# Reading a Minibinder Interface on FliL

Let's begin with an isoleucine. It sits on a strand of our target, the flagellar protein FliL from Pseudohongiella sp., and our starting minibinder meets both its backbone and its side chain.

Here is the target: MCRPARQPSPPVRDKTLISITKVNKFWLAAAGIMAALSMTPALVTAAAPAPADNGMANMIYYSLGPSFITNYDGAGRLKYLKTDVSVRIEPGTASMLERHLPYIRNRLVTLLSAQLEEDLTSIRGKEQLRADALNEIKQALDMLERPGASSQLINLYFTSFVIQR

And here is the 86-residue starting binder: SRRRIFYLEVRKRDGNATIILTMTSGGLKVIVPYTPEGLERGFDALIREVERRIEEEEDEDEREDLENARGMLEFAKRVYLREAAQ

Predicted complex (target, then binder):
Amino acid sequence: MCRPARQPSPPVRDKTLISITKVNKFWLAAAGIMAALSMTPALVTAAAPAPADNGMANMIYYSLGPSFITNYDGAGRLKYLKTDVSVRIEPGTASMLERHLPYIRNRLVTLLSAQLEEDLTSIRGKEQLRADALNEIKQALDMLERPGASSQLINLYFTSFVIQR
Amino acid sequence: SRRRIFYLEVRKRDGNATIILTMTSGGLKVIVPYTPEGLERGFDALIREVERRIEEEEDEDEREDLENARGMLEFAKRVYLREAAQ
Repeated sequence: MCRPARQPSPPVRDKTLISITKVNKFWLAAAGIMAALSMTPALVTAAAPAPADNGMANMIYYSLGPSFITNYDGAGRLKYLKTDVSVRIEPGTASMLERHLPYIRNRLVTLLSAQLEEDLTSIRGKEQLRADALNEIKQALDMLERPGASSQLINLYFTSFVIQR
Repeated sequence: SRRRIFYLEVRKRDGNATIILTMTSGGLKVIVPYTPEGLERGFDALIREVERRIEEEEDEDEREDLENARGMLEFAKRVYLREAAQ
């Protein structure tokens, strides 16, 4: 099934409901202004748990960005889920994930939206979903970076999982 | 007709939240302050826009898509506001 966004999208720099969509994508063009990094380290903290300070000898948890909110396949009823996804990685893997995050998120949206209600409400089904999600990301890294790029992507976790039946 | 993929995300940037809804017939987005009140206004604004489009849409399949979009926005609003109250 073709995803609407086909990819990734797109952050926008507007501030209010009547905000304008601008070509102000030059967030980082502010000449090393790290103030943007301080703006929402927590929200962009998809990578925050892994500053280099403790990643030397340990694996870290890396968040795959904001919550995924998608529909899923229920018996003719409107069904929605919201989940947060993190992966356990060696810190050097984080840059590859960040580089390809839009593609990775689109793959996960497709996977989540294809789930049946029974798969989302059973222990076995959620374990299979976890394994499938992990495999999707490993395949993405190995394809987009190089064979074996995913060798230090250890596991995947749903750190929040809310469904409406 | 076949079900379509709808998805929504909320991005935080520069103290603001961008709420992005993507559906086959097109996307909607709004930027609000990243606060419980801002999020509520943002979801409500998107819901009102979708409701306006439902009233104007004559195609049954498109109207069904818009109804799904409204449901997703209402679900997301409920979950995000509950989490913000923690």

Every structure and outcome here is a model's prediction, untested by experiment.

That isoleucine is FliL's Ile69. The binder's first strand pairs alongside it, with Leu8 bonding to Ile69 and Phe6 to target Asn71. From the binder's second helix, Met72 and Phe75 cover Ile69 and its neighbors. A script chooses the mutations, all in the binder, and we compare each variant with the current lead, initially the starting design.

## The second helix and the binder's sheet

If the binder takes on methionine 23 to isoleucine and valine 79 to isoleucine, its engagement with FliL will likely be preserved. Position 23 has no lasting contact either way. The larger Ile79 still rests on target Lys82 and reaches Val162, but binder Asn68 leaves target Leu78. The lead stays.

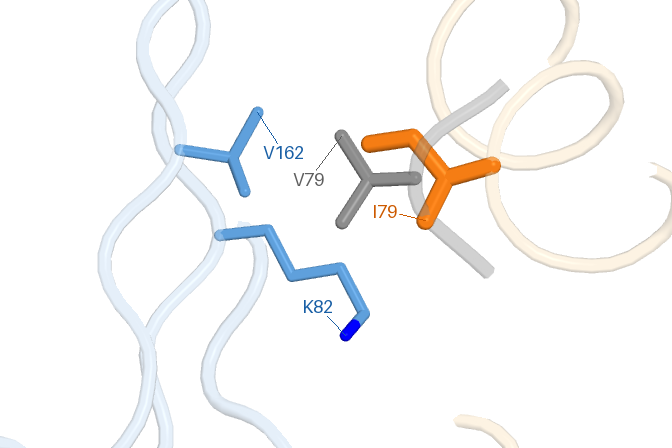
Valine 79 to isoleucine beside Lys82 and Val162, with the old side chain gray, the new one orange and target residues blue. These views use one predicted model apiece and draw its polar contacts as dashes; the text goes by what most predictions agree on, which may be fewer bonds.

With asparagine 16 to tryptophan and isoleucine 31 to arginine, we get a predicted hit comparable to the current lead. Position 16 remains unengaged. Position 31, on the third strand, loses its backbone bond to target Leu17, while binder Arg3 gains a hydrogen bond to target Ser113, perhaps compensating. Neither mutation is kept.

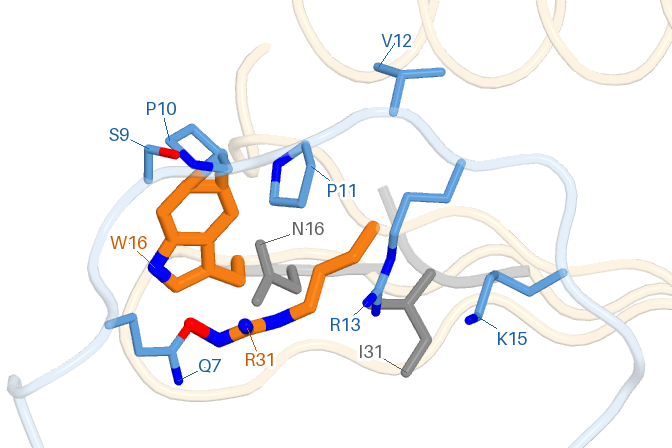
Isoleucine 31 to arginine and asparagine 16 to tryptophan, with target residues including Val12, Arg13 and Lys15.

Once we consider glutamate 9 to tryptophan with lysine 29 to methionine, binding is expected to fall sharply. Trp9 touches target Ala35 and Pro66, but a neutral ring cannot replace glutamate's salt bridge to target Arg105, a plausible cost. Position 29 only grazes FliL in either form.

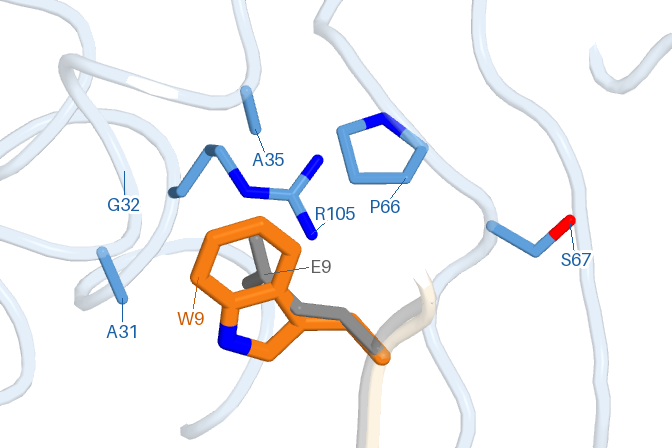
Glutamate 9 to tryptophan near target Ala35, Pro66 and Arg105.

Arginine 11 to alanine with lysine 29 to proline raises a flag: a possible large loss of predicted affinity. Both original residues merely brush FliL, yet binder Arg4 and Phe6 lose their bonds to target Asn71. Proline lacks a backbone NH, so it may distort the binder's sheet.

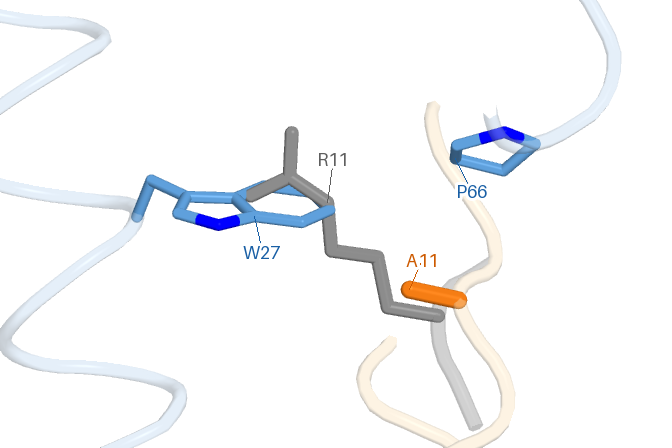
Arginine 11 to alanine, with target Trp27 and Pro66.

Per the model, arginine 13 to lysine with valine 30 to leucine probably enhances recognition. Position 13 has no stable contact before or after. Where Val30 skims target Leu17, the longer leucine settles against target Ile18, a hydrophobic match that may explain the gain, although the pose also moves. This becomes the current lead.

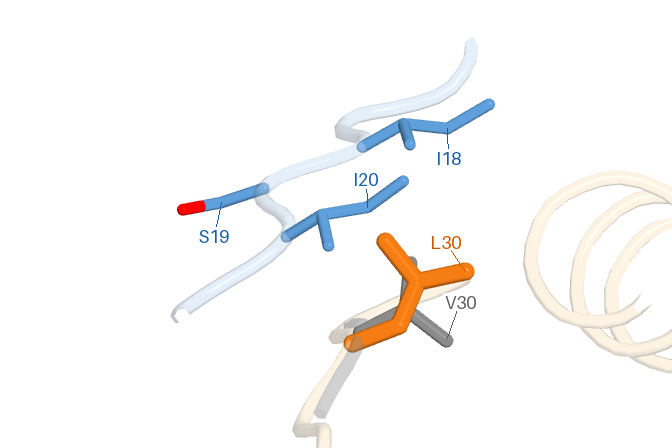
Valine 30 to leucine beside target Ile18, Ser19 and Ile20.

If the binder takes on leucine 30 to valine and asparagine 68 to lysine, its engagement will likely be badly impaired. Position 30 loses target Ile18. Lys68, on the second helix, keeps the backbone bond to target Tyr80 but moves from Arg77 to Leu78, possibly reflecting repulsion between positive charges. Binder Phe6 also loses its strand pairing.

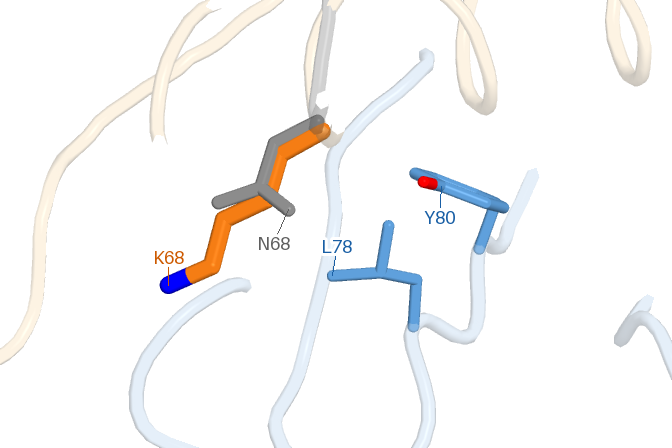
Asparagine 68 to lysine near target Leu78 and Tyr80.

## Along the paired strand

With tyrosine 7 to arginine, arginine 48 to isoleucine and valine 79 to proline, the predicted hit is far weaker. In the lead, Tyr7 lies against target Phe68 and Val109 and hydrogen-bonds to Arg105; Arg48 sits near target Arg6; Val79 touches target Lys82. The variant cannot be placed reliably, so we can only suspect charge repulsion at position 7 or a helix disrupted by proline.

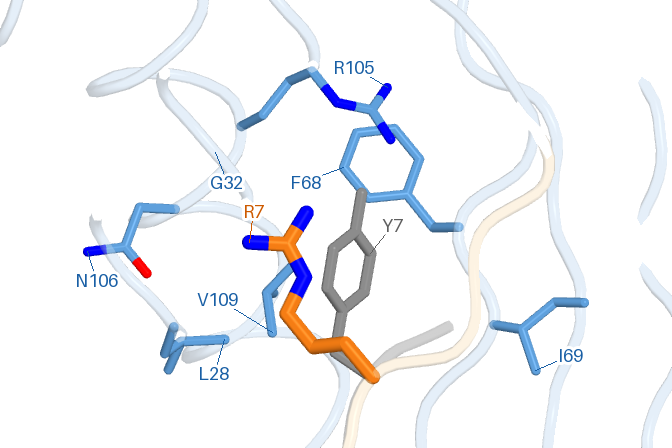
Tyrosine 7 to arginine, overlaid on the earlier pose near target Phe68, Arg105 and Val109.

Once isoleucine 5 to methionine and leucine 8 to isoleucine are introduced, binding is expected to decrease. Ile8 keeps leucine's pairing and packing with target Ile69. The flexible Met5, however, leaves target Ser113, and neighboring Arg4 and Phe6 release target Asn71. Perhaps this end of the strand loosens.

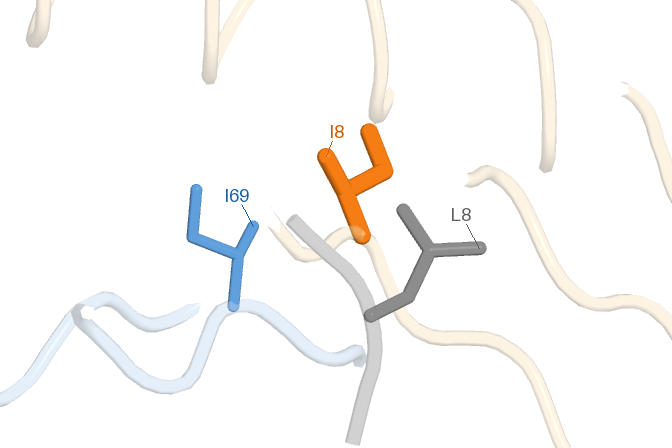
Leucine 8 to isoleucine against target Ile69.

The flag on arginine 11 to tyrosine with isoleucine 31 to valine is a possible gain in predicted affinity. Arg11 holds no lasting contact, whereas Tyr11 lies on target Pro66, and aromatic rings often pack well against proline. Position 31 gives up only a faint touch on target Leu17. The ring is the likelier contributor, and both mutations join the lead.

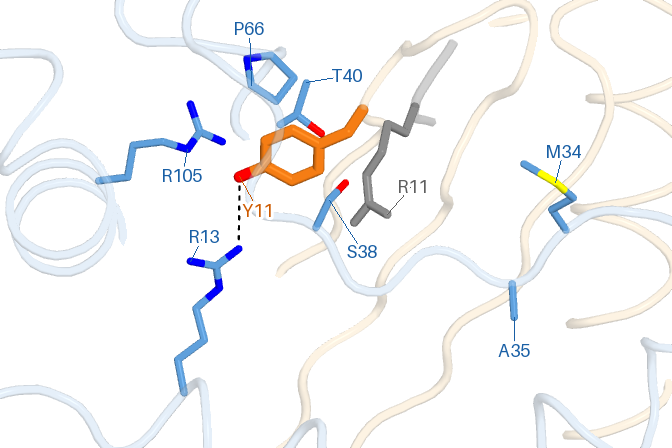
Arginine 11 to tyrosine near target Pro66 and Arg105.

Per the model, glutamate 9 to arginine, leucine 46 to valine and valine 79 to threonine together probably impair recognition severely. Position 46 stays uninvolved, and Thr79 still touches target Lys82. Arg9 reaches target Pro66 but loses the salt bridge, bringing a positive charge toward target Arg105. That reversal is a reasonable suspect, and binder Phe6 unpairs as well.

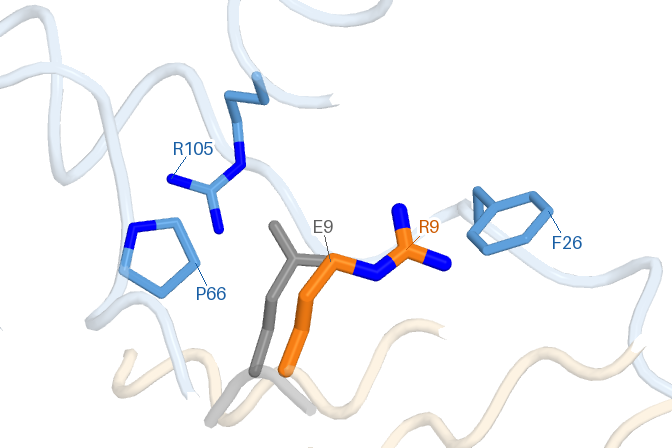
Glutamate 9 to arginine, with target Phe26, Pro66 and Arg105.

If the binder takes on isoleucine 5 to leucine, leucine 28 to phenylalanine and glutamate 67 to aspartate, its engagement will likely be impaired. Position 5 moves from target Ser113 to Val109. Position 28 trades packing on target Ile20 for glancing contacts. The shorter Asp67 loses the salt bridge to target Arg77. Any of these could matter.

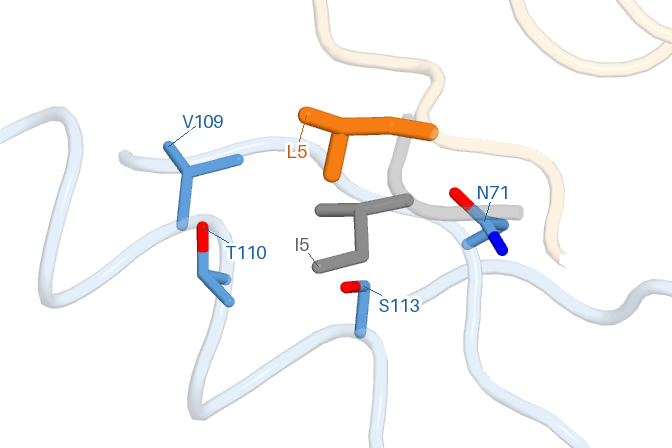
Isoleucine 5 to leucine among target Asn71, Val109, Thr110 and Ser113.

With phenylalanine 6 to valine and leucine 8 to phenylalanine, we have a much weaker predicted hit. Both positions keep their backbone pairing, and Phe8 still touches target Ile69. But the smaller Val6 no longer packs against target Asn71, and binder Asn68 loses a hydrogen bond to target Tyr80. Strand pairing alone appears insufficient.

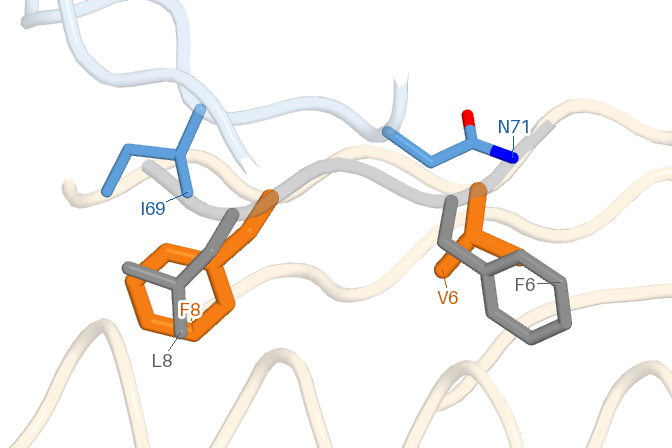
Phenylalanine 6 to valine and leucine 8 to phenylalanine, beside target Ile69 and Asn71.

## The rim and the central patch

Once we consider lysine 29 to arginine, tyrosine 34 to aspartate and valine 79 to glutamate, binding is expected to increase. Position 29 goes from brushing target Asn24 to brushing Leu17, Ser19 and Ile20, and position 34 stays unengaged. Glu79 still packs on target Lys82, now joined by binder Tyr80. Opposite charges may help, but Glu79 forms no salt bridge, and the contacts leave the cause open. All three mutations carry forward.

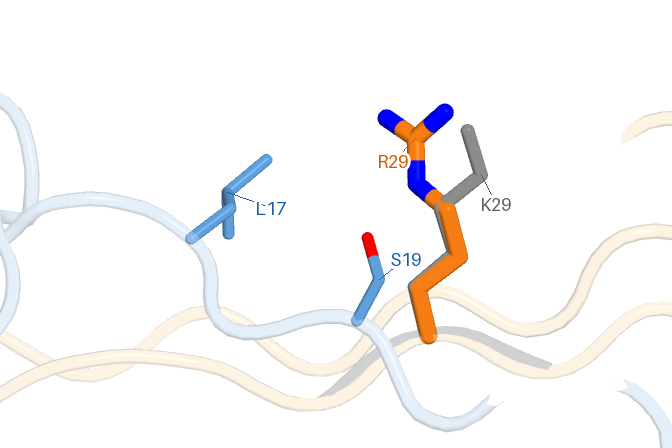
Lysine 29 to arginine near target Leu17 and Ser19.

The flag on isoleucine 5 to alanine with threonine 35 to proline is a possible loss of predicted affinity. Loop position 35 has no persistent contact in either form. Ala5 only grazes target Asn71 and Ser113, so its methyl group seems too small to replace isoleucine's packing on Ser113.

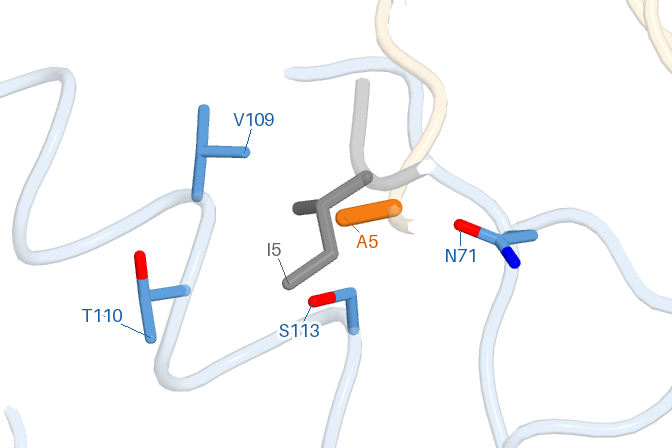
Isoleucine 5 to alanine, with target Asn71, Val109, Thr110 and Ser113.

Per the model, leucine 8 to phenylalanine with tyrosine 11 to glutamate probably weakens recognition greatly. In the current lead, Tyr11 covers target Pro66 and hydrogen-bonds to Arg105; Glu11 does neither, despite its complementary charge. Phe8 touches target Ile69 but loses the backbone pairing, as does binder Phe6 with target Asn71. The bulkier ring may fit this seam poorly.

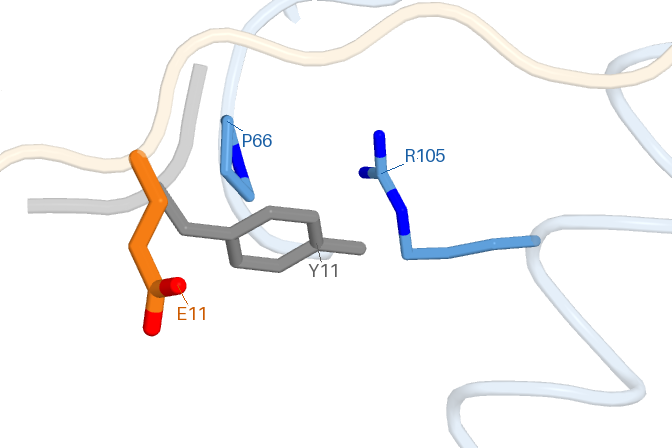
Tyrosine 11 to glutamate near target Pro66 and Arg105.

If the binder takes on glutamate 9 to phenylalanine, leucine 28 to tyrosine and methionine 72 to leucine, its engagement will likely be reduced. Phe9 exchanges the salt bridge for packing on target Met34, Arg105 and Val109. Tyr28 firms up a light contact with target Ile20 and adds Lys22. Leu72 retains target Ile69, Thr70 and Tyr80 but loses Asn71. The added packing apparently cannot offset the losses.

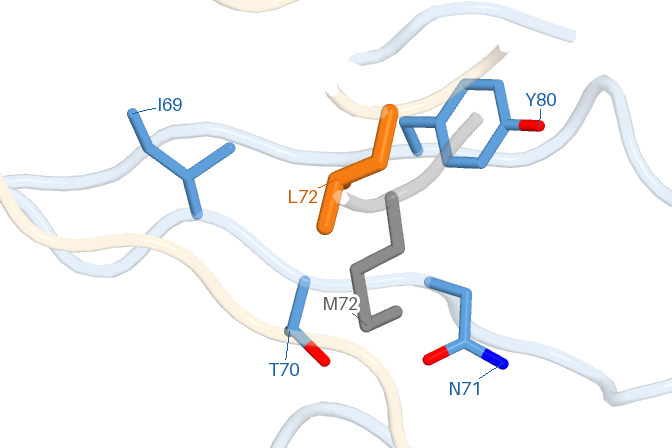
Methionine 72 to leucine among target Ile69, Thr70, Asn71 and Tyr80.

## Around the first helix

With serine 25 to isoleucine and arginine 41 to leucine, the predicted hit is comparable to the current lead. Neither the loop position nor the helix position holds a contact with FliL, before or after, so the new hydrophobic groups seem to find no partner. The lead stays.

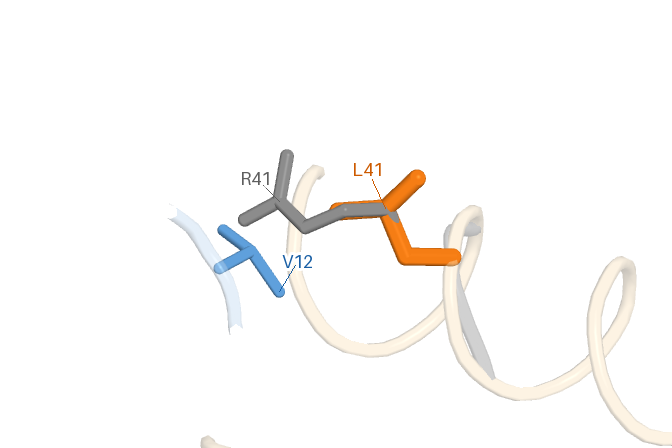
Arginine 41 to leucine, with target Val12.

Once isoleucine 20 to valine and arginine 41 to lysine are introduced, binding is expected to stay level. These conservative swaps, in the second strand and first helix, neither make nor break a lasting contact of their own. We keep neither.

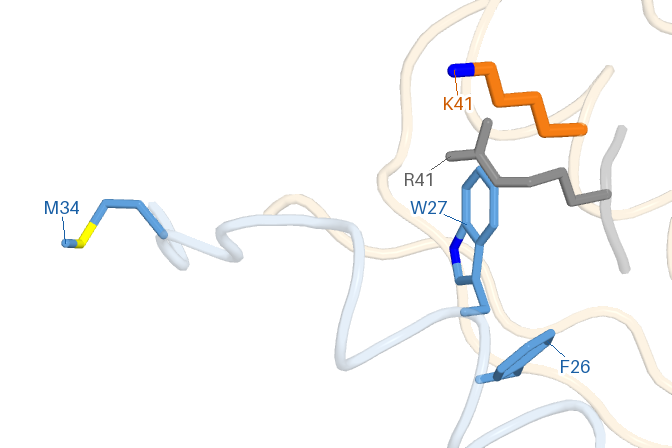
Arginine 41 to lysine, with target Phe26, Trp27 and Met34.

## What FliL asks for

The best design overall carries Tyr11, Lys13, Arg29, Leu30, Val31, Asp34 and Glu79. Its interface is confidently modelled, and its predicted binding is far better than the starting design's.

Here is its sequence: SRRRIFYLEVYKKDGNATIILTMTSGGLRLVVPDTPEGLERGFDALIREVERRIEEEEDEDEREDLENARGMLEFAKREYLREAAQ

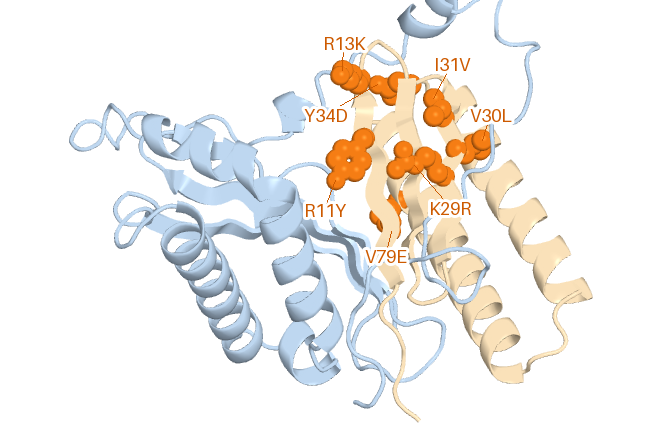
The final complex, with the target pale blue, the binder pale orange and side chains that differ from the start as orange spheres.

Because mutations arrive together and poses shift, our lessons are inferences. The predictions favor a strand paired with target Ile69 and Asn71, carrying an aromatic ring at binder position 6 and leucine at 8. Flanking these, they favor Ile5 against target Ser113, Tyr7 against Val109, Glu9 opposite Arg105, and Tyr11 over Pro66.

On the second helix, they favor keeping hydrophobic Met72 and Phe75 over target Ile69 and Tyr80, Asn68 beside target Tyr80, and glutamates at 67, 79 and 83 facing target Arg77 and Lys82. Binder Leu30 supplies hydrophobic contact with the target loop around Ile18 and Ile20.

The predictions disfavor removing the charge at position 9, replacing Ile5, or putting phenylalanine at 8. They also count against positive side chains at 7, 9 or 68, near FliL's arginines, and against proline within the binder's strands or helices.